Engineer: The target is an HTH hxlR-type domain-containing protein from a Thermoprotei archaeon: MKREFWRALRVAEPFTASYIYEILLEISKGPKRFVDLKEACPNEKTRSKRLKELLRKQLIKAVVLEDPFNRPRIFYVLTEKGDRVLSALRKLREVCVEKG

The starting design is an antibody Fv: VH: EVQLQESGPSLVKPSQTLSLTCSVTGDPVSSSRWSWIRKFPGNKLEYMGYITPDDLTNYHPSLKSRISITRDTSKNQHYLQLSSVTTEDTATYYCANFRSNYWGEGTLVTVSA VL: DIVLTQSPATLSVTPGDSVSLSCRASQSVGPALHWYQQKSHESPRLLIKYVSVLESGIPSRFSGSGSGTDFTLSINSVETEDFGMYFCQQDLNHKYTFGGGTKLEIK

Predicted complex (target, then binder):
């Protein structure tokens, strides 16, 4: 289902690339670290690539939280554009998997 | 620029349903999440809930049995309904967008016999 | 429920003073902590999002810091327009709560 959906909509890349919807959905729930996105995108190389694409397209933003005891932690947050894209992808996904 | 304006009755009797409208200009109501927040006497704020661009809702647990947030995209409005009100629901009610960087002016609703 | 405790409840200062307002969470909220200002007869205004990111149009004399459960809003050289209420707010996992507020008032 997910792969067929994304393959059919390849013309809308990068918004329809594999795992983009799942990553955006998780980030919409609140700030996420790289490791917090494992269930949305298990392969770390792919996850890193998708996050870089999302950052470049300004669908997410990185927030650096300083930690006085450890190195700074990076969290990803959803932008206004990212929220609108997520909503459009959700609606498109519903239509594409709908049984008529 | 996004602008929000609350409207509705300023006085509601106990046990009735409080109904408020948030009118949105400058952005489609379907393009963002929209929230309701209230401020009680004594300056305490409570986040009541929100509705998403795809009509999903999320409500404060203490209000879940009494609250409904809906929208009408043709009027570019979203709505708050709070049933079975008591005097403890007296508050100033605000609507706001997802990022909470745009707020309505607020409307005071008094619940009194 | 995550409780946000703000202190002090009231802070009396003279314009030009630098101040810090505290917000403590009952559980770690990570970067999901935000600050609002509300002046008399106005709606709340977002100042700082995600602990330390200044909202557009907010003067640079405002700054935020903290992590985990302890967060601070700092105002460098308070101006007369800064007096009013300040609230912290968390939104971790779509569970939104506000602190009780700190009133910043003229001495």
């Amino acid at each position: 289902m997910k792969r067929e959906f994304w393959r059919a909509l390849r013309v809308a890349e990068p918004f329809t690339a594999s795992y983009i919807y799942e990553i955006l959905l998780e980030i919409s729930k609140g700030p996420k670290r790289f490791v917090d996105l494992k269930e949305a995108c298990p392969n770390e190389k792919t996850r890193s690539k998708r996050l870089k694409e999302l950052l470049r397209k300004q669908l997410i933003k990185a927030v650096v939280l300083e930690d006085p005891f450890n190195r700074p932690r990076i969290f990803y947050v959803l932008t206004e554009k990212g929220d609108r894209v997520l909503s459009a992808l959700r609606k498109l996904r519903e239509v594409c998997v709908e049984k008529g | 620029e996004v602008q929000l304006q609350e409207s509705g009755p300023s006085l509601v009797k106990p046990s009735q349903t409080l109904s408020l409208t948030c009118s949105v200009t400058g952005d489609p109501v379907s393009s963002s999440r929209w929230s309701w927040i209230r401020k009680f006497p004594g300056n305490k704020l409570e986040y009541m809930g929100y509705i998403t661009p795809d009509d999903l809702t999320n409500y404060h647990p203490s209000l879940k049995s009494r609250i409904s947030i809906t929208r009408d995209t043709s009027k570019n409005q979203h709505y708050l309904q709070l049933s079975s009100v008591t005097t403890e629901d007296t508050a100033t009610y605000y609507c706001a967008n997802f990022r909470s960087n745009y707020w309505g002016e607020g409307t005071l609703v008094t619940v009194s016999a | 429920d995550i409780v946000l405790t703000q202190s002090p409840a009231t802070l009396s200062v003279t314009p030009g003073d630098s101040v810090s307002l505290s917000c403590r969470a009952s559980q770690s909220v990570g970067p999901a902590l935000h600050w609002y200002q509300q002046k008399s007869h106005e709606s709340p205004r977002l100042l700082i999002k995600y602990v330390s990111v200044l909202e557009s149009g907010i003067p640079s004399r405002f700054s935020g810091s903290g992590s985990g459960t302890d967060f601070t809003l700092s105002i460098n050289s308070v101006e007369t327009e800064d007096f009013g209420m300040y609230f912290c707010q968390q939104d971790l996992n779509h569970k939104y709560t506000f602190g009780g507020g700190t009133k910043l008032e003229i001495k």

How does it sit?

Analyst: Nothing here is measured; a model predicts every structure and every effect on binding. H: and L: mark the heavy and light chains, each numbered sequentially, and unprefixed residues are the target's. The heavy chain lies along the helix carrying E80, D83, S87 and R90, where H:R33 pairs with D83 and H:D54 with R90. The light chain covers a hydrophobic patch formed by the loop residue P31 and the strand residues V63, L65, F75 and V77, and also reaches K29.

Engineer: What does L:S52R do in CDR-L2?

Analyst: That candidate is expected to be a weaker binder, so the starting design remains our template, the best so far. The serine only grazes V64, and with arginine there is no reliable pose. So faint a contact doesn't explain the loss.

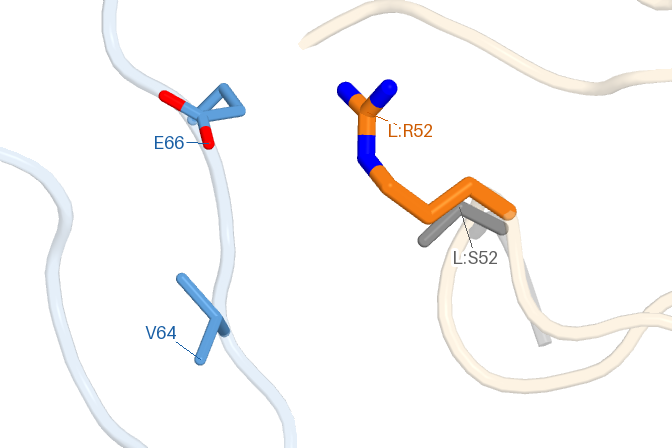
L:S52R near V64 and E66, laid onto the earlier pose, with the old side chain gray, the new one orange and target residues blue. These views use one predicted model apiece and draw its polar contacts as dashes; only those that persist from model to model count as bonds in the text.

Engineer: And H:F98L, in CDR-H3?

Analyst: It is expected to be a stronger binder and becomes the template. The phenylalanine rests against D83, whereas the leucine makes no lasting target contact. The gains are next door: H:R99 packs against D83 and forms a salt bridge with it, and H:S100 hydrogen-bonds to E80. Removing the ring may let the loop settle against these acids.

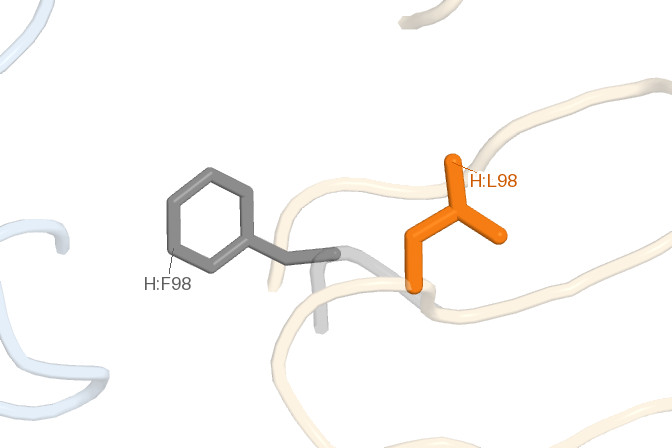
H:F98L, with the old binder laid onto the new pose and no target residue close enough to draw.

Engineer: How about L:Y50I in CDR-L2?

Analyst: Expect an equally good binder; the template keeps its tyrosine. Both side chains touch P31 and V63, and isoleucine trades V77 for L65. One hydrophobic contact seems to substitute for another.

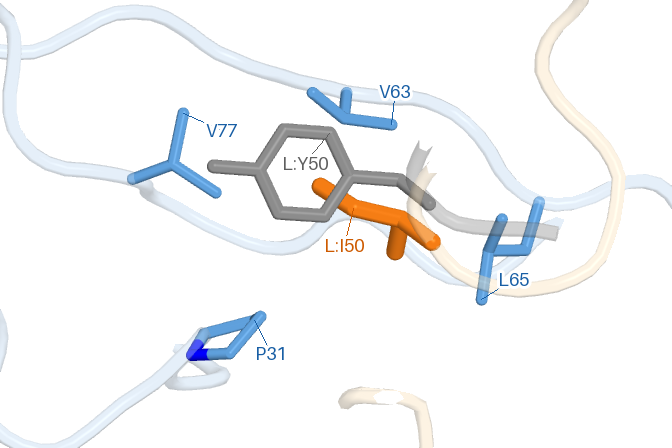
L:Y50I with target P31, V63, L65 and V77.

Engineer: What happens with H:L56N in CDR-H2?

Analyst: We expect a much weaker binder. Leucine lies against R90, and the asparagine version has no dependable placement. Arginine has a hydrocarbon stem beneath its charge, which leucine probably covers better than a polar amide can.

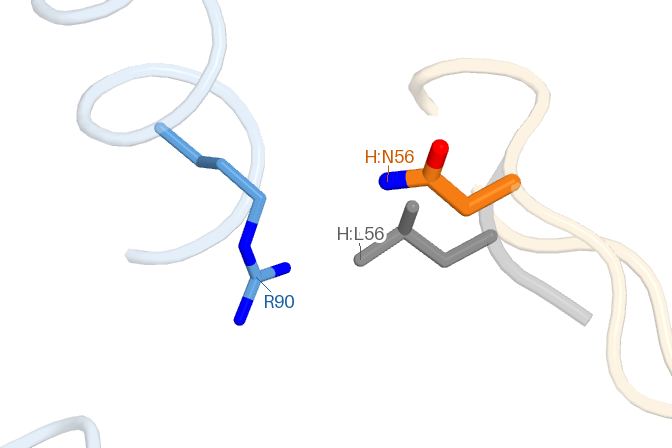
H:L56N beside target R90.

Engineer: What about L:P31R in CDR-L1?

Analyst: This too is expected to be a much weaker binder. The proline nestles against target P31, L65 and F75, while arginine leaves the pose uncertain. A long, charged side chain plausibly suits that nonpolar patch poorly.

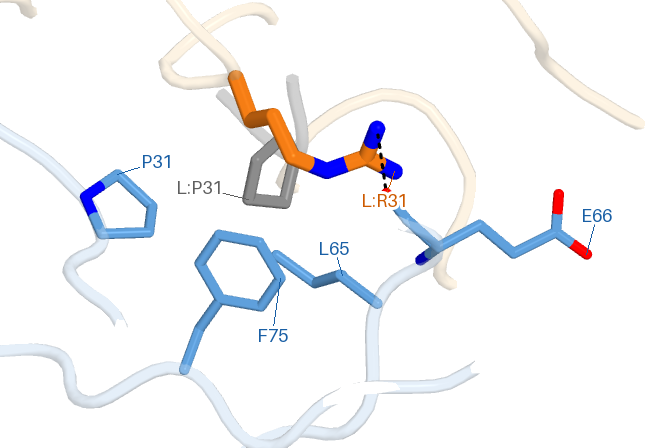
L:P31R with target P31, L65, E66 and F75.

Engineer: And L:P31L at the same position?

Analyst: A weaker binder is expected, though the drop is smaller than with arginine. No trustworthy pose replaces the proline's packing. Being hydrophobic is apparently not enough, and a compact ring may fit better than a branched chain.

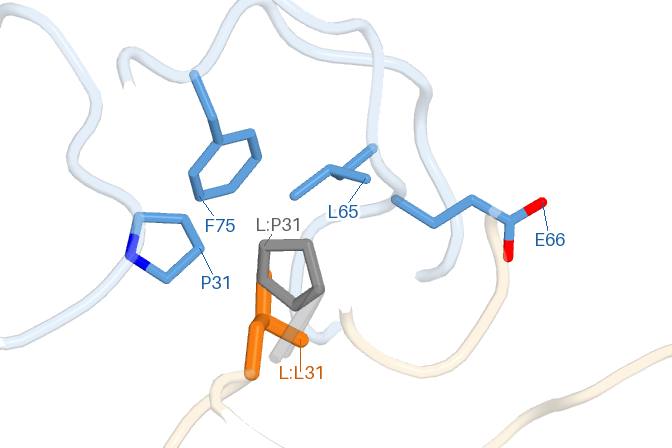
L:P31L with target P31, L65, E66 and F75.

Engineer: How do H:S32Y, H:N97Y, H:R99S and L:Y50L fare together?

Analyst: The combination is expected to be a weaker binder. In the template, H:S32 brushes E80, H:N97 hydrogen-bonds to it, H:R99 forms salt bridges with E80 and D83, and L:Y50 sits on the hydrophobic patch. The candidate cannot be placed with confidence. Disturbing the surroundings of E80 may be costly, but no single edit can be blamed.

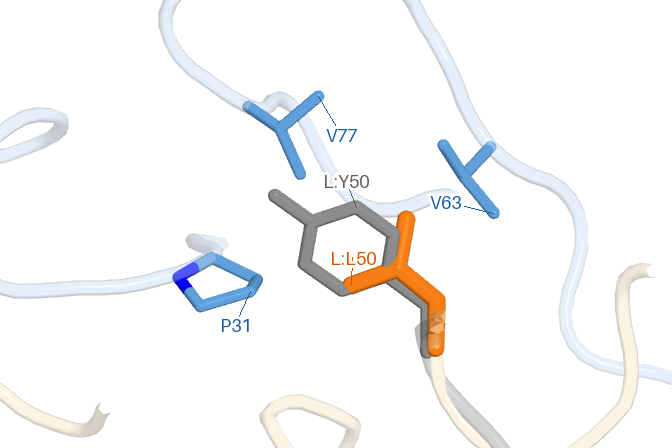
L:Y50L with target P31, V63 and V77.

Engineer: What does L:P31T give?

Analyst: It is expected to be a much weaker binder. The proline's contacts with P31, L65 and F75 give way to an unresolved pose. Threonine is small, so excess bulk cannot account for every loss here; it may simply lack a ring's packing surface.

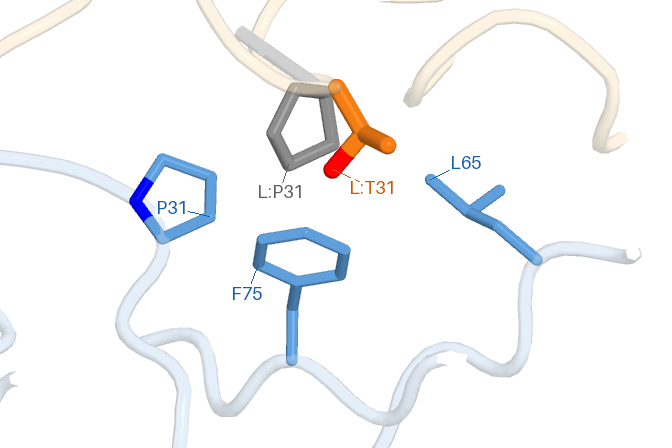
L:P31T laid onto the earlier pose, with target P31, L65 and F75.

Engineer: And H:R99P in CDR-H3?

Analyst: Here the expectation is a much weaker binder. Besides its salt bridges, the arginine lies across T79, E80 and D83. Proline, which yields no reliable pose, probably cannot span that surface and may also bend the loop.

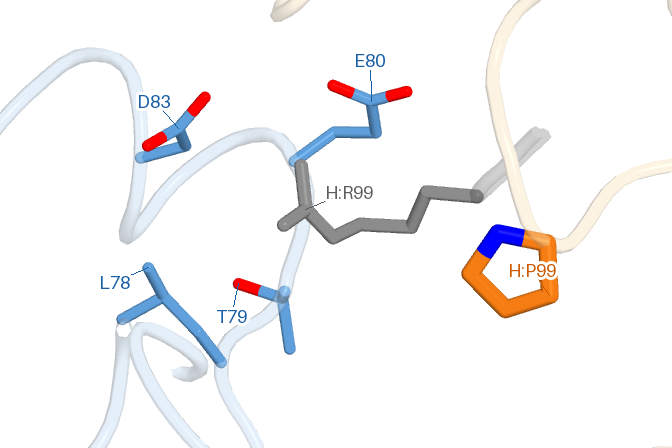
H:R99P laid onto the earlier pose, with target L78, T79, E80 and D83.

Engineer: What about L:A32L in CDR-L1?

Analyst: That edit is expected to make a much weaker binder. Alanine just skims target P31 in the template, and leucine leaves the binding arrangement in doubt. There may be room for little more than a methyl group.

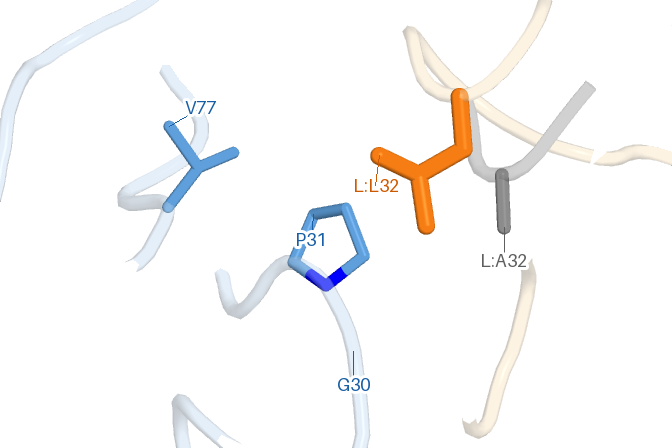
L:A32L with target G30, P31 and V77.

Engineer: How does H:D54H do in CDR-H2?

Analyst: A much weaker binder is expected. The aspartate forms a salt bridge with R90, hydrogen-bonds to S87 and packs against S87 and K91. Histidine gives no convincing pose, likely because it lacks the negative charge that suits this basic end of the helix.

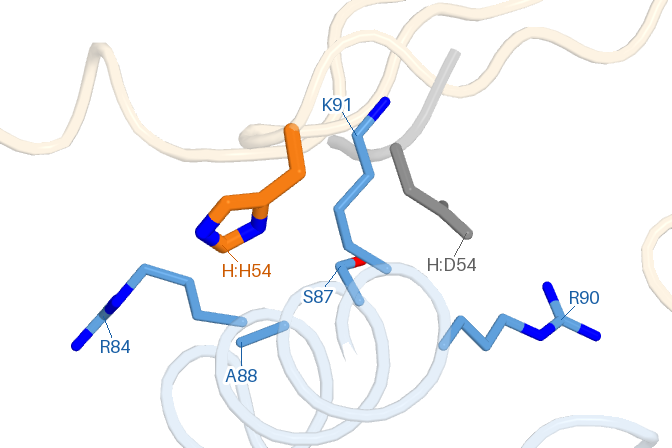
H:D54H with target R84, S87, A88, R90 and K91.

Engineer: And H:R99F?

Analyst: This candidate is expected to be a much stronger binder, and it becomes the template. Phenylalanine keeps the packing on T79, E80 and D83 and extends it to L78. The arginine's salt bridges go, as does the H:S100 hydrogen bond to E80, while a like-charge approach between L:K49 and K61 disappears. Read alongside proline, this suggests that covering the surface matters more than matching its charge.

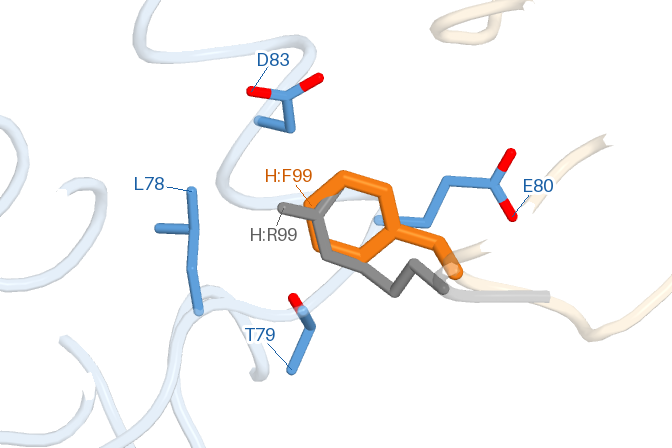
H:R99F with target L78, T79, E80 and D83.

Engineer: What does L:N93F do in CDR-L3?

Analyst: It is expected to be a weaker binder. The backbone hydrogen bond to K29 survives, and the ring adds packing on that lysine. These contacts don't explain the decline, but they show that an added contact need not help.

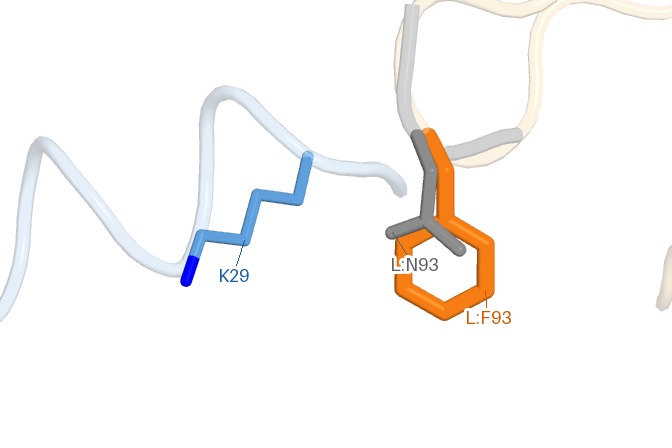
L:N93F beside target K29.

Engineer: What about L:P31H?

Analyst: We expect a stronger binder, so the template takes this edit. Histidine retains the packing on P31, L65 and F75 and adds a hydrogen bond to the E66 backbone. Elsewhere, L:Y50 shifts from V63 to L65, and L:H94 gains a hydrogen bond to S28. A compact ring with a polar edge may offer a fit that arginine, leucine and threonine cannot.

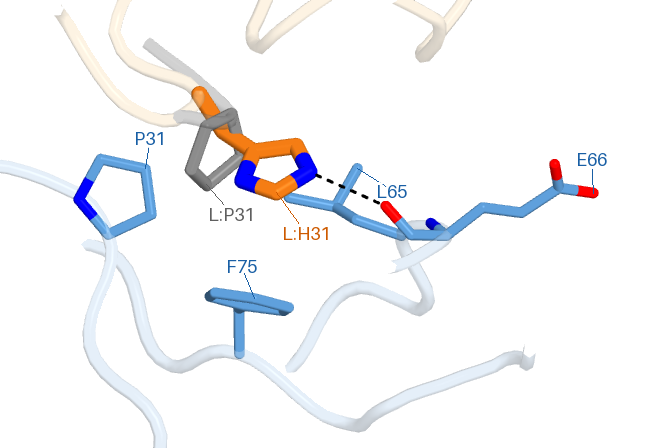
L:P31H with target P31, L65, E66 and F75.

Engineer: How do H:T52S, H:D55G, H:N101D and L:Y50W do as a set?

Analyst: Together they are expected to give a stronger binder, and all four enter the template. Tryptophan keeps the tyrosine's contacts with P31, L65 and V77 and also reaches K61 and V63. Position H:52 still only grazes S87, and H:55 and H:101 have no persistent contact before or after. H:P53 gains packing on R84 and L:H94 a hydrogen bond to the S28 backbone, while H:D54 loses its bond to S87. The broader ring is a plausible contributor, but its effect is not isolated.

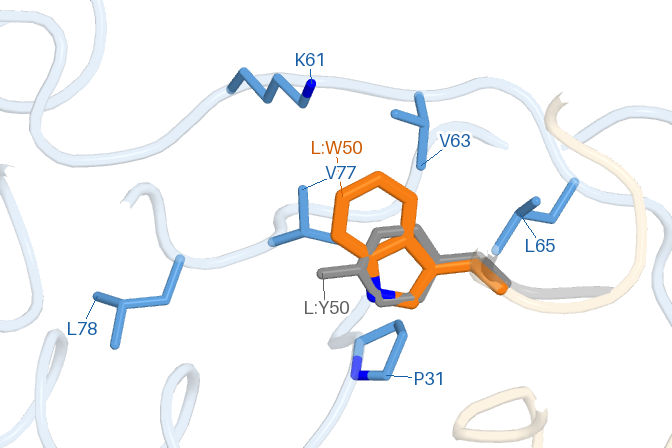
L:Y50W with target P31, K61, V63, L65, V77 and L78.

Engineer: And L:H94Q in CDR-L3?

Analyst: It is expected to be a comparable binder, so the histidine stays. Glutamine still touches S28 but exchanges the hydrogen bonds there for one to D83, and H:L56 loses its packing on R90. The gains and losses seem to cancel.

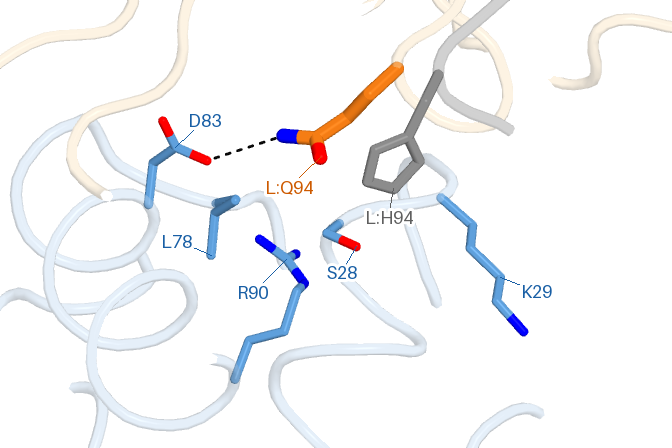
L:H94Q with target S28, K29, L78, D83 and R90.

Engineer: Which design comes out best?

Analyst: The template carrying H:T52S, H:D55G, H:F98L, H:R99F, H:N101D, L:P31H and L:Y50W. It is expected to be a much stronger binder than the start, and its interface is predicted with confidence. Its sequence is: VH: EVQLQESGPSLVKPSQTLSLTCSVTGDPVSSSRWSWIRKFPGNKLEYMGYISPDGLTNYHPSLKSRISITRDTSKNQHYLQLSSVTTEDTATYYCANLFSDYWGEGTLVTVSA VL: DIVLTQSPATLSVTPGDSVSLSCRASQSVGHALHWYQQKSHESPRLLIKWVSVLESGIPSRFSGSGSGTDFTLSINSVETEDFGMYFCQQDLNHKYTFGGGTKLEIK

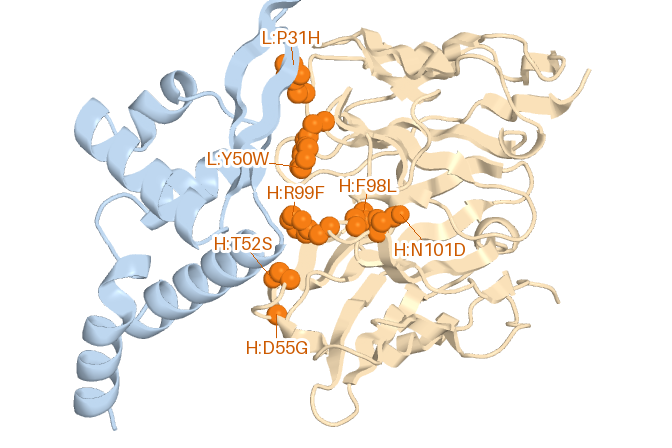
The whole final complex, with the target pale blue, the binder pale orange and side chains that differ from the start as orange spheres.

Engineer: What does this target want from a binder?

Analyst: Along the helix, the predictions favor an aromatic ring at H:99 covering L78 through E80 and D83, with leucine over phenylalanine at H:98. R90 is best met by an acid at H:54 and a hydrophobic side chain at H:56. H:R33 pairs with D83, and H:S32 and H:N97 hydrogen-bond to E80, though none of these is tested alone.

On the hydrophobic patch, they favor histidine at L:31, which packs while bonding to the backbone, a small residue at L:32 and a sizeable hydrophobic one at L:50. Polar residues at L:93 and L:94 suit the edge by K29 and S28.

They argue against proline at H:99, histidine at H:54, asparagine at H:56, arginine, leucine or threonine at L:31, and extra bulk at L:32, L:52 or L:93.